Side-chain variants of a minibinder against a DUF4440 domain-containing protein

A glutamate sits just past the end of a helix in the target, a DUF4440 domain-containing protein from Actinomycetes, and begins a loop bearing two valines. An 87-residue minibinder meets this region with two helices and a long terminal loop. All structures and all gains or losses in binding are computed, and none has been checked by experiment.

Target sequence: MPDTTDVIAAAEARAAALADGDAARLLELLHPDFCWTTHTGQVFDRTDYVRRNTEGVTVWRSQALVDPRVRVVGDTAVLLAEVADVVLGADGEPETFRMPMTQVWVRRGAGWVCLAGHAGPRLTATPTAG

Starting binder: VLEQIRRIVEQFRRAARIVLTNIARVLNEQNVDLDRLARILEVLRVLTRRLRRRVARVLAGDDEDPGEDLFGFGPDEGGSAFYYEFF

In silico complex, binder last:
Amino acid sequence: MPDTTDVIAAAEARAAALADGDAARLLELLHPDFCWTTHTGQVFDRTDYVRRNTEGVTVWRSQALVDPRVRVVGDTAVLLAEVADVVLGADGEPETFRMPMTQVWVRRGAGWVCLAGHAGPRLTATPTAG
Amino acid sequence: VLEQIRRIVEQFRRAARIVLTNIARVLNEQNVDLDRLARILEVLRVLTRRLRRRVARVLAGDDEDPGEDLFGFGPDEGGSAFYYEFF
């Protein structure tokens, strides 16, 4: 299915933009009305989301999408996956956040942009002590 | 403009001091962990790039600073950053 492949590629591009701290690329992949809900229940709009991920202290190493499943309905796609988000702390220790994740992608022009998503909860079976 | 820049620089200075303290800590170990040192230097490099980007935006007249401390580490300033969940 070309739509499924395109949506997964867009989600991988979003993960790469986070890892690269590439705010311009990240903005290209996000719908103007984008909002994100974190595993703690915080909601960020497009501007806040990009700013925190590319201008704050969060230093991304990678996001891996595990077994992504995509359902396309018309111009809308829902992506379900577990993610492994790896960030670096101020002490150089990597920390991995494993979470189920839902992403909503919509067709816009020739491509797909992320309209919304929800991460979490963080899988607490993984040791989180520093 | 100057007030925004002062705030951004102060936020960066605080974050950079934590990172530099960790560099000193690693260099004082009996067996210096060069891989960890490289990762801390990576953090510093990223934060410096972000400082430059934020200052450039303010100088260009972009009013995208909502006043929140973007260079702050989480509630524990001493060594571990709480990362906002940005997914």

Each step mutates the baseline, the best binder so far, and is compared with it.

(1) Val19Trp + Leu47Pro alters a first-helix valine that grazes target Ala90 and a second-helix leucine resting on target Val57. The pair is predicted to impair binding severely, and no reliable pose emerges. Proline may disrupt the helix, or tryptophan may crowd the interface; the effects cannot be separated.

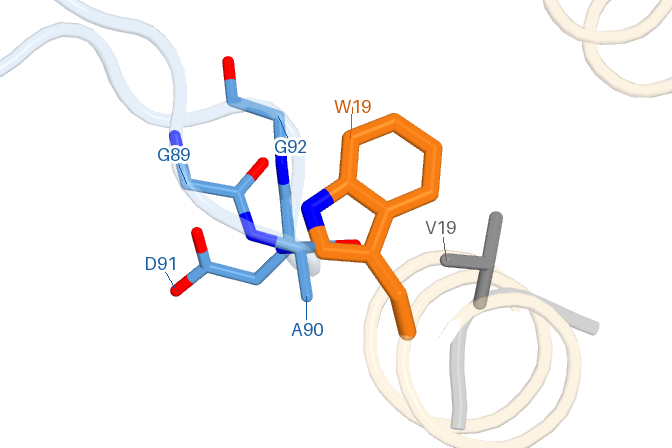
Val19Trp laid onto the baseline pose near target Gly89, Ala90, Asp91 and Gly92, with the old side chain gray, the new orange and target residues blue. Throughout, dashed lines are the polar contacts of just the one model drawn; the discussion ignores those that don't recur across predictions.

(2) Pro66Asp replaces a loop proline in marginal contact with target Arg51. Predicted binding is essentially unchanged. Both Asp66 and binder Glu68 form salt bridges with that arginine, but exposed ion pairs may barely repay the water they displace.

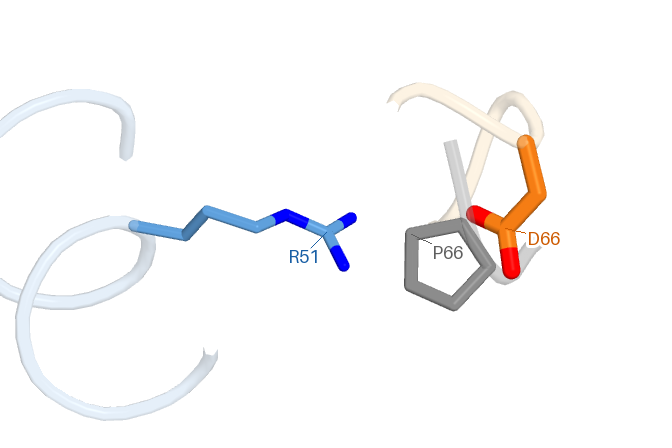
Pro66Asp beside target Arg51, with the old binder laid onto the new pose.

(3) Val46Phe enlarges a second-helix residue lying against target Val59. It is predicted to impair binding. The ring reaches target Thr58 as well as Val59, while binder Arg50 loses its hydrogen bond to the Thr58 backbone and binder Phe86 leaves target Arg52 and Asn53. The bulk probably unsettles other contacts.

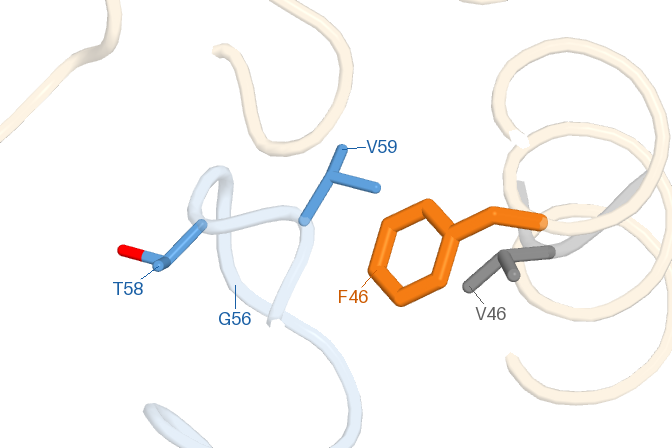
Val46Phe with target Gly56, Thr58 and Val59.

(4) Val43Ala trims a second-helix side chain seated against target Val59 and Leu88. A large impairment of binding is predicted, and the complex cannot be modelled confidently. Alanine is probably too short to span these two hydrophobic residues.

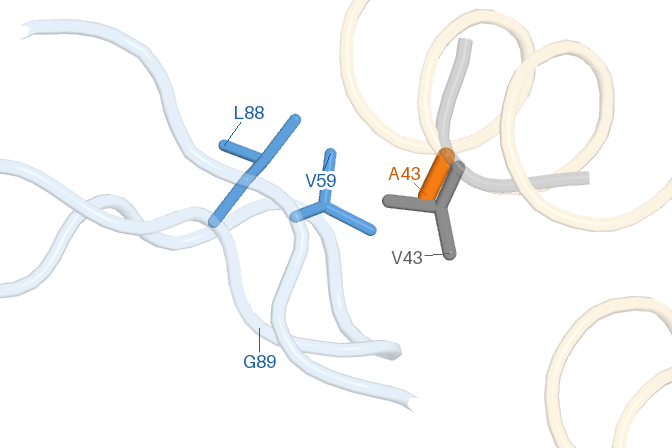
Val43Ala with target Val59, Leu88 and Gly89.

(5) Arg54Ala removes a second-helix arginine that lies along target Glu55 and forms a salt bridge with it. The mutation is predicted to impair binding greatly. No dependable pose remains, but the loss of both packing and charge pairing is a plausible cause.

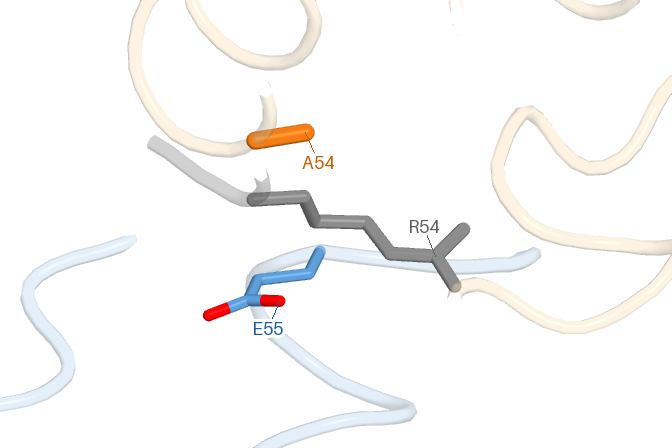
Arg54Ala with target Glu55.

(6) Glu64Arg reverses the charge of a loop residue that brushes target Arg51. Binding is predicted to stay about level. The arginine pairs with target Asp45 and Asp48 and touches Thr47, gains perhaps offset as binder Phe86 loses target Arg52 and Asn53.

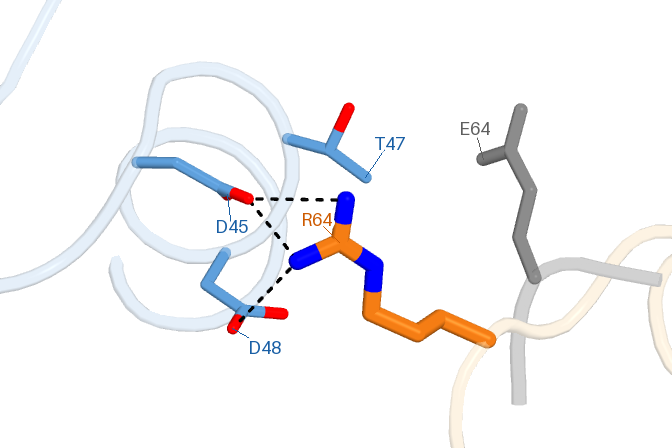
Glu64Arg with target Asp45, Thr47 and Asp48.

(7) Leu47Glu puts an acid in place of the second-helix leucine covering target Val57. This is predicted to impair binding severely, leaving the binder's placement uncertain. Burying a carboxylate against valine is probably costly, and the loss of leucine may also have mattered in step 1.

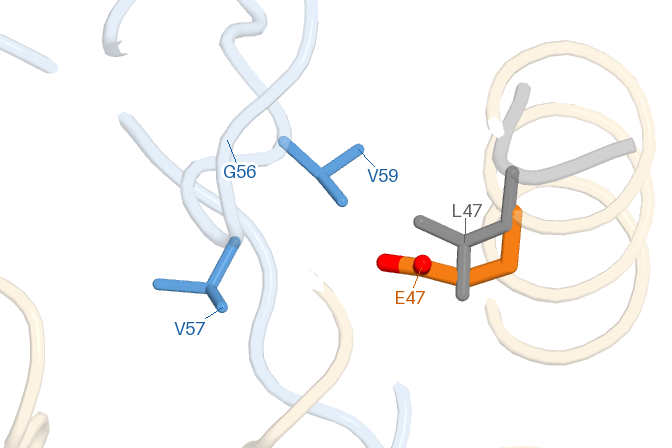
Leu47Glu with target Gly56, Val57 and Val59.

(8) Arg50Pro replaces a second-helix arginine that contacts target Thr54 and Glu55 and hydrogen-bonds to the backbone of Thr54, Gly56 and Thr58. Little change in binding is predicted. The pose shifts: proline meets target Gly56 and Val57, binder Arg49 bonds to the target Thr54 backbone, and binder Glu85 pairs with target Arg52. These contacts may compensate for those lost.

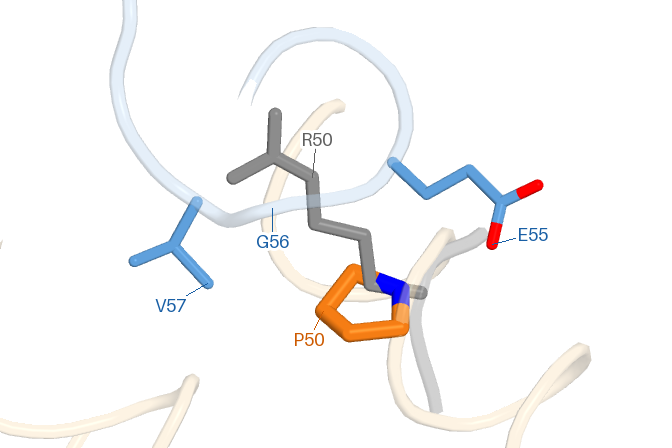
Arg50Pro with target Glu55, Gly56 and Val57, the old binder laid onto the new pose.

(9) Asn22Tyr + Glu68Asp changes a first-helix asparagine, which bonds to the target Ala90 backbone and touches Asp91, and a loop glutamate paired with target Arg52. Predicted binding hardly moves. Tyrosine lies against Ala90 and Asp91, perhaps trading a hydrogen bond for packing, while aspartate keeps the salt bridge but sits near the like charge of target Asp48.

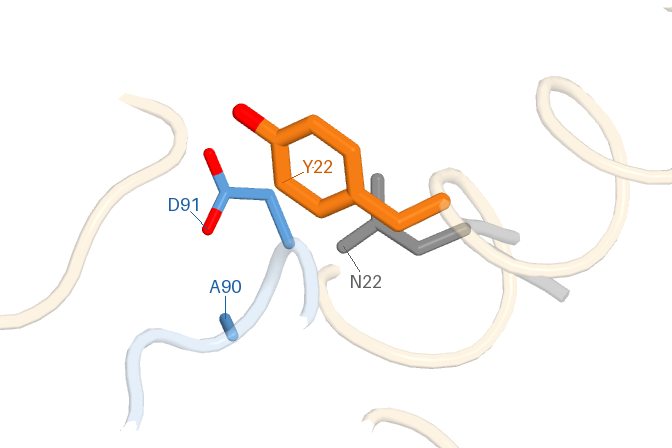
Asn22Tyr with target Ala90 and Asp91.

(10) Ile18Tyr + Glu68Asp combines the same shortening opposite target Arg52 with a mutation at a first-helix residue that skims target Ala90. The predicted effect on binding is neutral. Tyr18 finds no lasting partner and Asp68 retains the salt bridge, suggesting that either acid serves there.

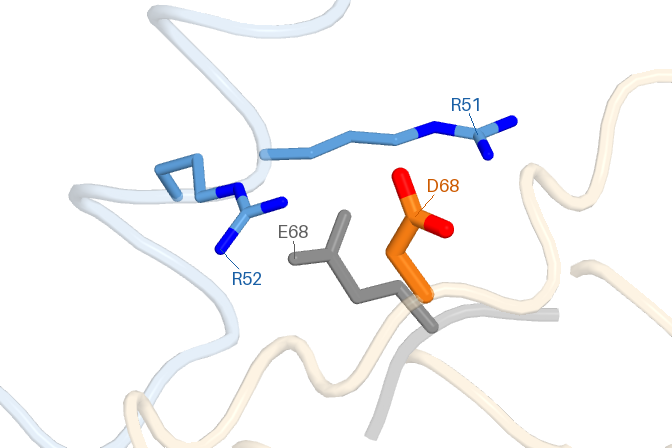
Glu68Asp with target Arg51 and Arg52.

(11) Gly72Asp adds a side chain at a loop position that scarcely reaches target Val57. It is predicted to improve binding and enters the baseline. The contacts do not explain why: Asp72 remains peripheral, and binder Glu64 even approaches the like charge of target Glu55. Replacing glycine may restrain the loop.

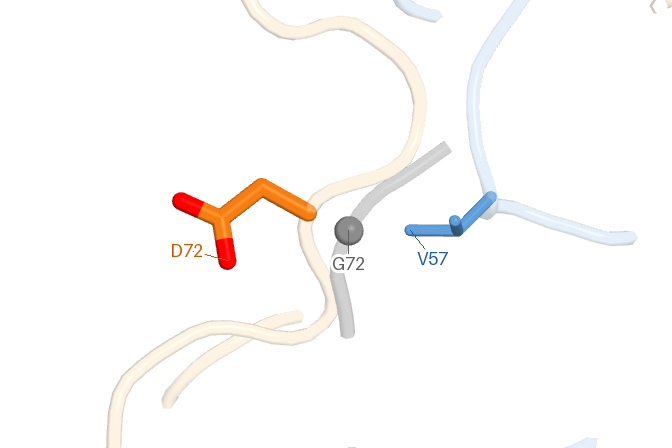
Gly72Asp with target Val57.

(12) Ile40Ala shortens a second-helix residue leaning on target Asp91. Binding is predicted to remain similar, so isoleucine stays. Alanine only grazes target Asp91 and Gly92, while binder Gly78 gains a backbone hydrogen bond with target Ala90. Hydrophobic contact with a charged loop residue may be worth little.

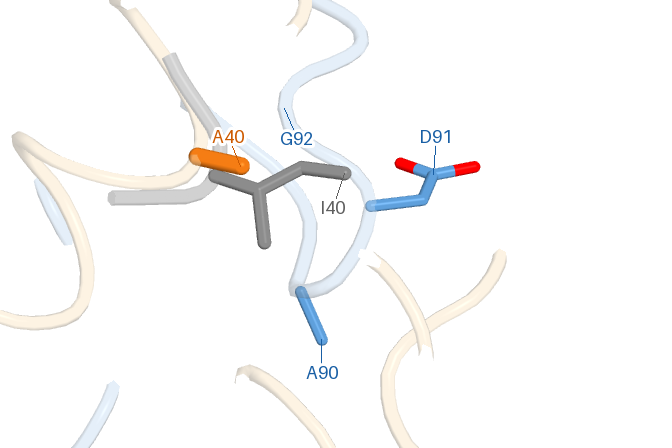
Ile40Ala with target Ala90, Asp91 and Gly92.

(13) Arg50Asn substitutes a short amide for the arginine bonded to the backbone of target Thr54, Gly56 and Thr58. An improvement in binding is predicted, and the mutation is carried forward. Asparagine keeps the Gly56 bond and contact with target Glu55. Binder Arg53 and Arg54 settle against that glutamate, and Arg53 bonds to the target Gly21 backbone. The smaller residue may make room for its neighbours while retaining a hydrogen bond that proline cannot offer.

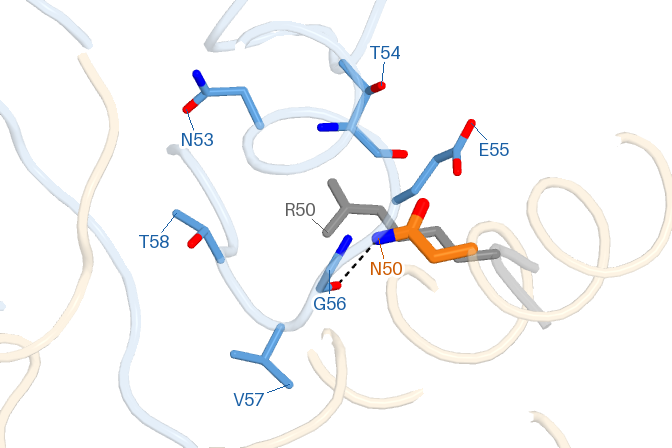
Arg50Asn with target Asn53 through Thr58.

(14) Phe82Glu alters a loop residue whose backbone bonds to target His39. No appreciable change in binding is predicted, and the baseline stands. Glu82 has no persistent partner. Binder Tyr84 gains a hydrogen bond to target Asp85 while binder Phe87 loses target Phe97 and Met99, possibly an even exchange.

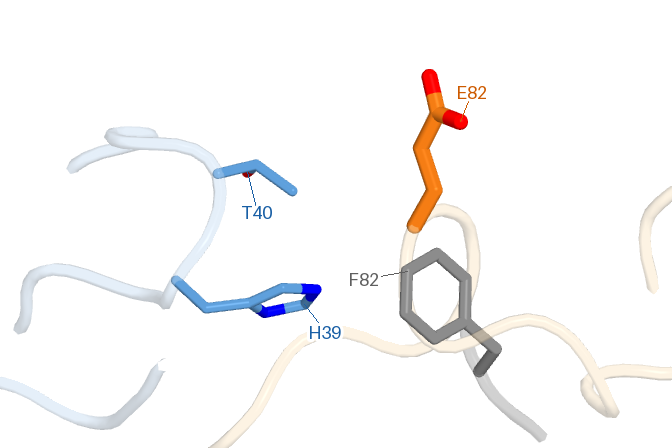
Phe82Glu with target His39 and Thr40, the old binder laid onto the new pose.

(15) Gly78Thr + Phe82Glu changes two loop residues whose backbones bond to target Ala90 and His39, respectively. Together they are predicted to improve binding, and both join the baseline. Thr78 lightly touches target Ala90 and Asp91, Glu82 rests against target Glu95, and the second helix gains contacts with target Ala90 and Gly92. Since Phe82Glu alone is neutral, threonine appears to contribute, by itself or in combination, perhaps by reshaping the loop.

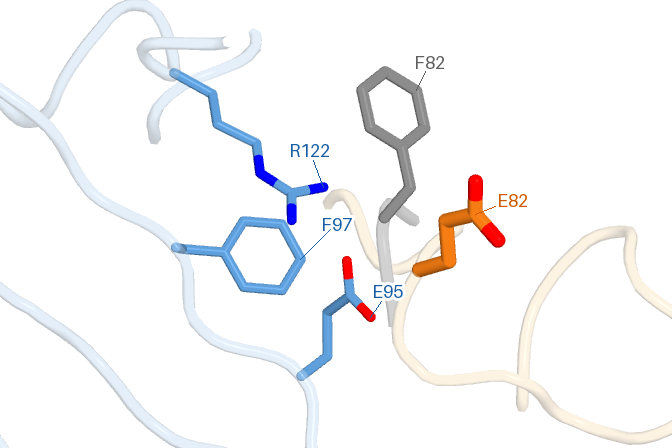
Phe82Glu with target Glu95, Phe97 and Arg122.

(16) Asn50Arg restores arginine where asparagine touches target Glu55 and bonds to the Gly56 backbone. The reversal is predicted to impair binding, so asparagine stays. Arginine recovers its bonds to the target backbone, but binder Arg53 loses target Gly21, Thr54 and Glu55. The two arginines seem to compete for one patch.

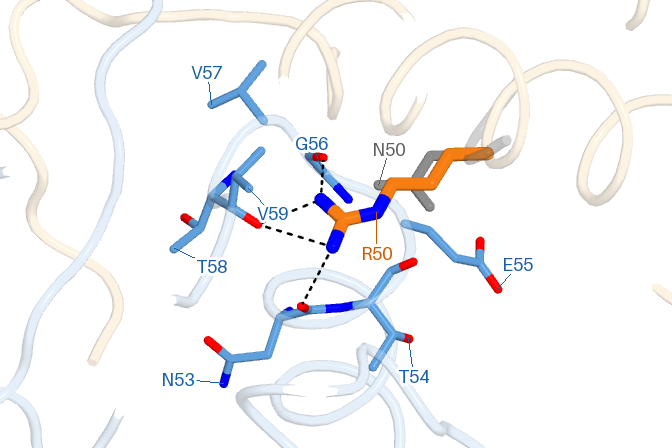
Asn50Arg with target Asn53 through Val59.

The best design is that of step 15, carrying Arg50Asn + Gly72Asp + Gly78Thr + Phe82Glu. It is predicted to bind far better than the start, with a confidently modelled interface.

Final binder: VLEQIRRIVEQFRRAARIVLTNIARVLNEQNVDLDRLARILEVLRVLTRNLRRRVARVLAGDDEDPGEDLFDFGPDETGSAEYYEFF

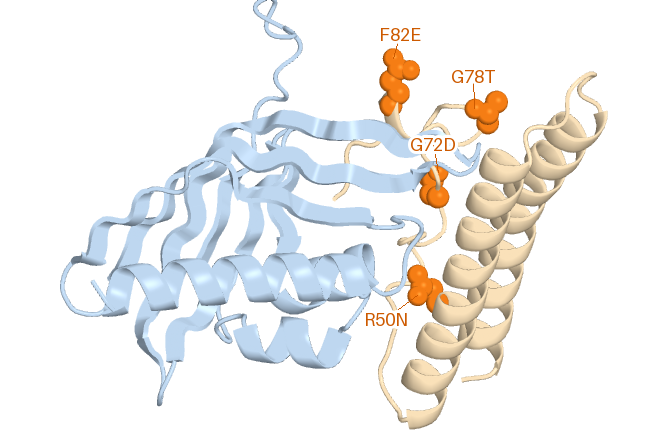
The final complex, with the target pale blue, the binder pale orange and side chains that differ from the start as orange spheres.

The predictions favor an interface built on the binder's second helix: aliphatic Val43 and Leu47 against target Val57, Val59 and Leu88, a compact valine at position 46, and the long, basic Arg54 beside target Glu55. At binder position 50 they prefer a short hydrogen-bond donor, apparently leaving room for Arg53. In the terminal loop they favor Asp72 and the pairing of Thr78 with Glu82, although these make little direct contact.

They disfavor shrinking binder position 43, a bulky ring at 46, an acid or possibly proline at 47, arginine in place of Asn50, and truncation of Arg54. Extra salt bridges from binder positions 64 and 66 bring no predicted benefit.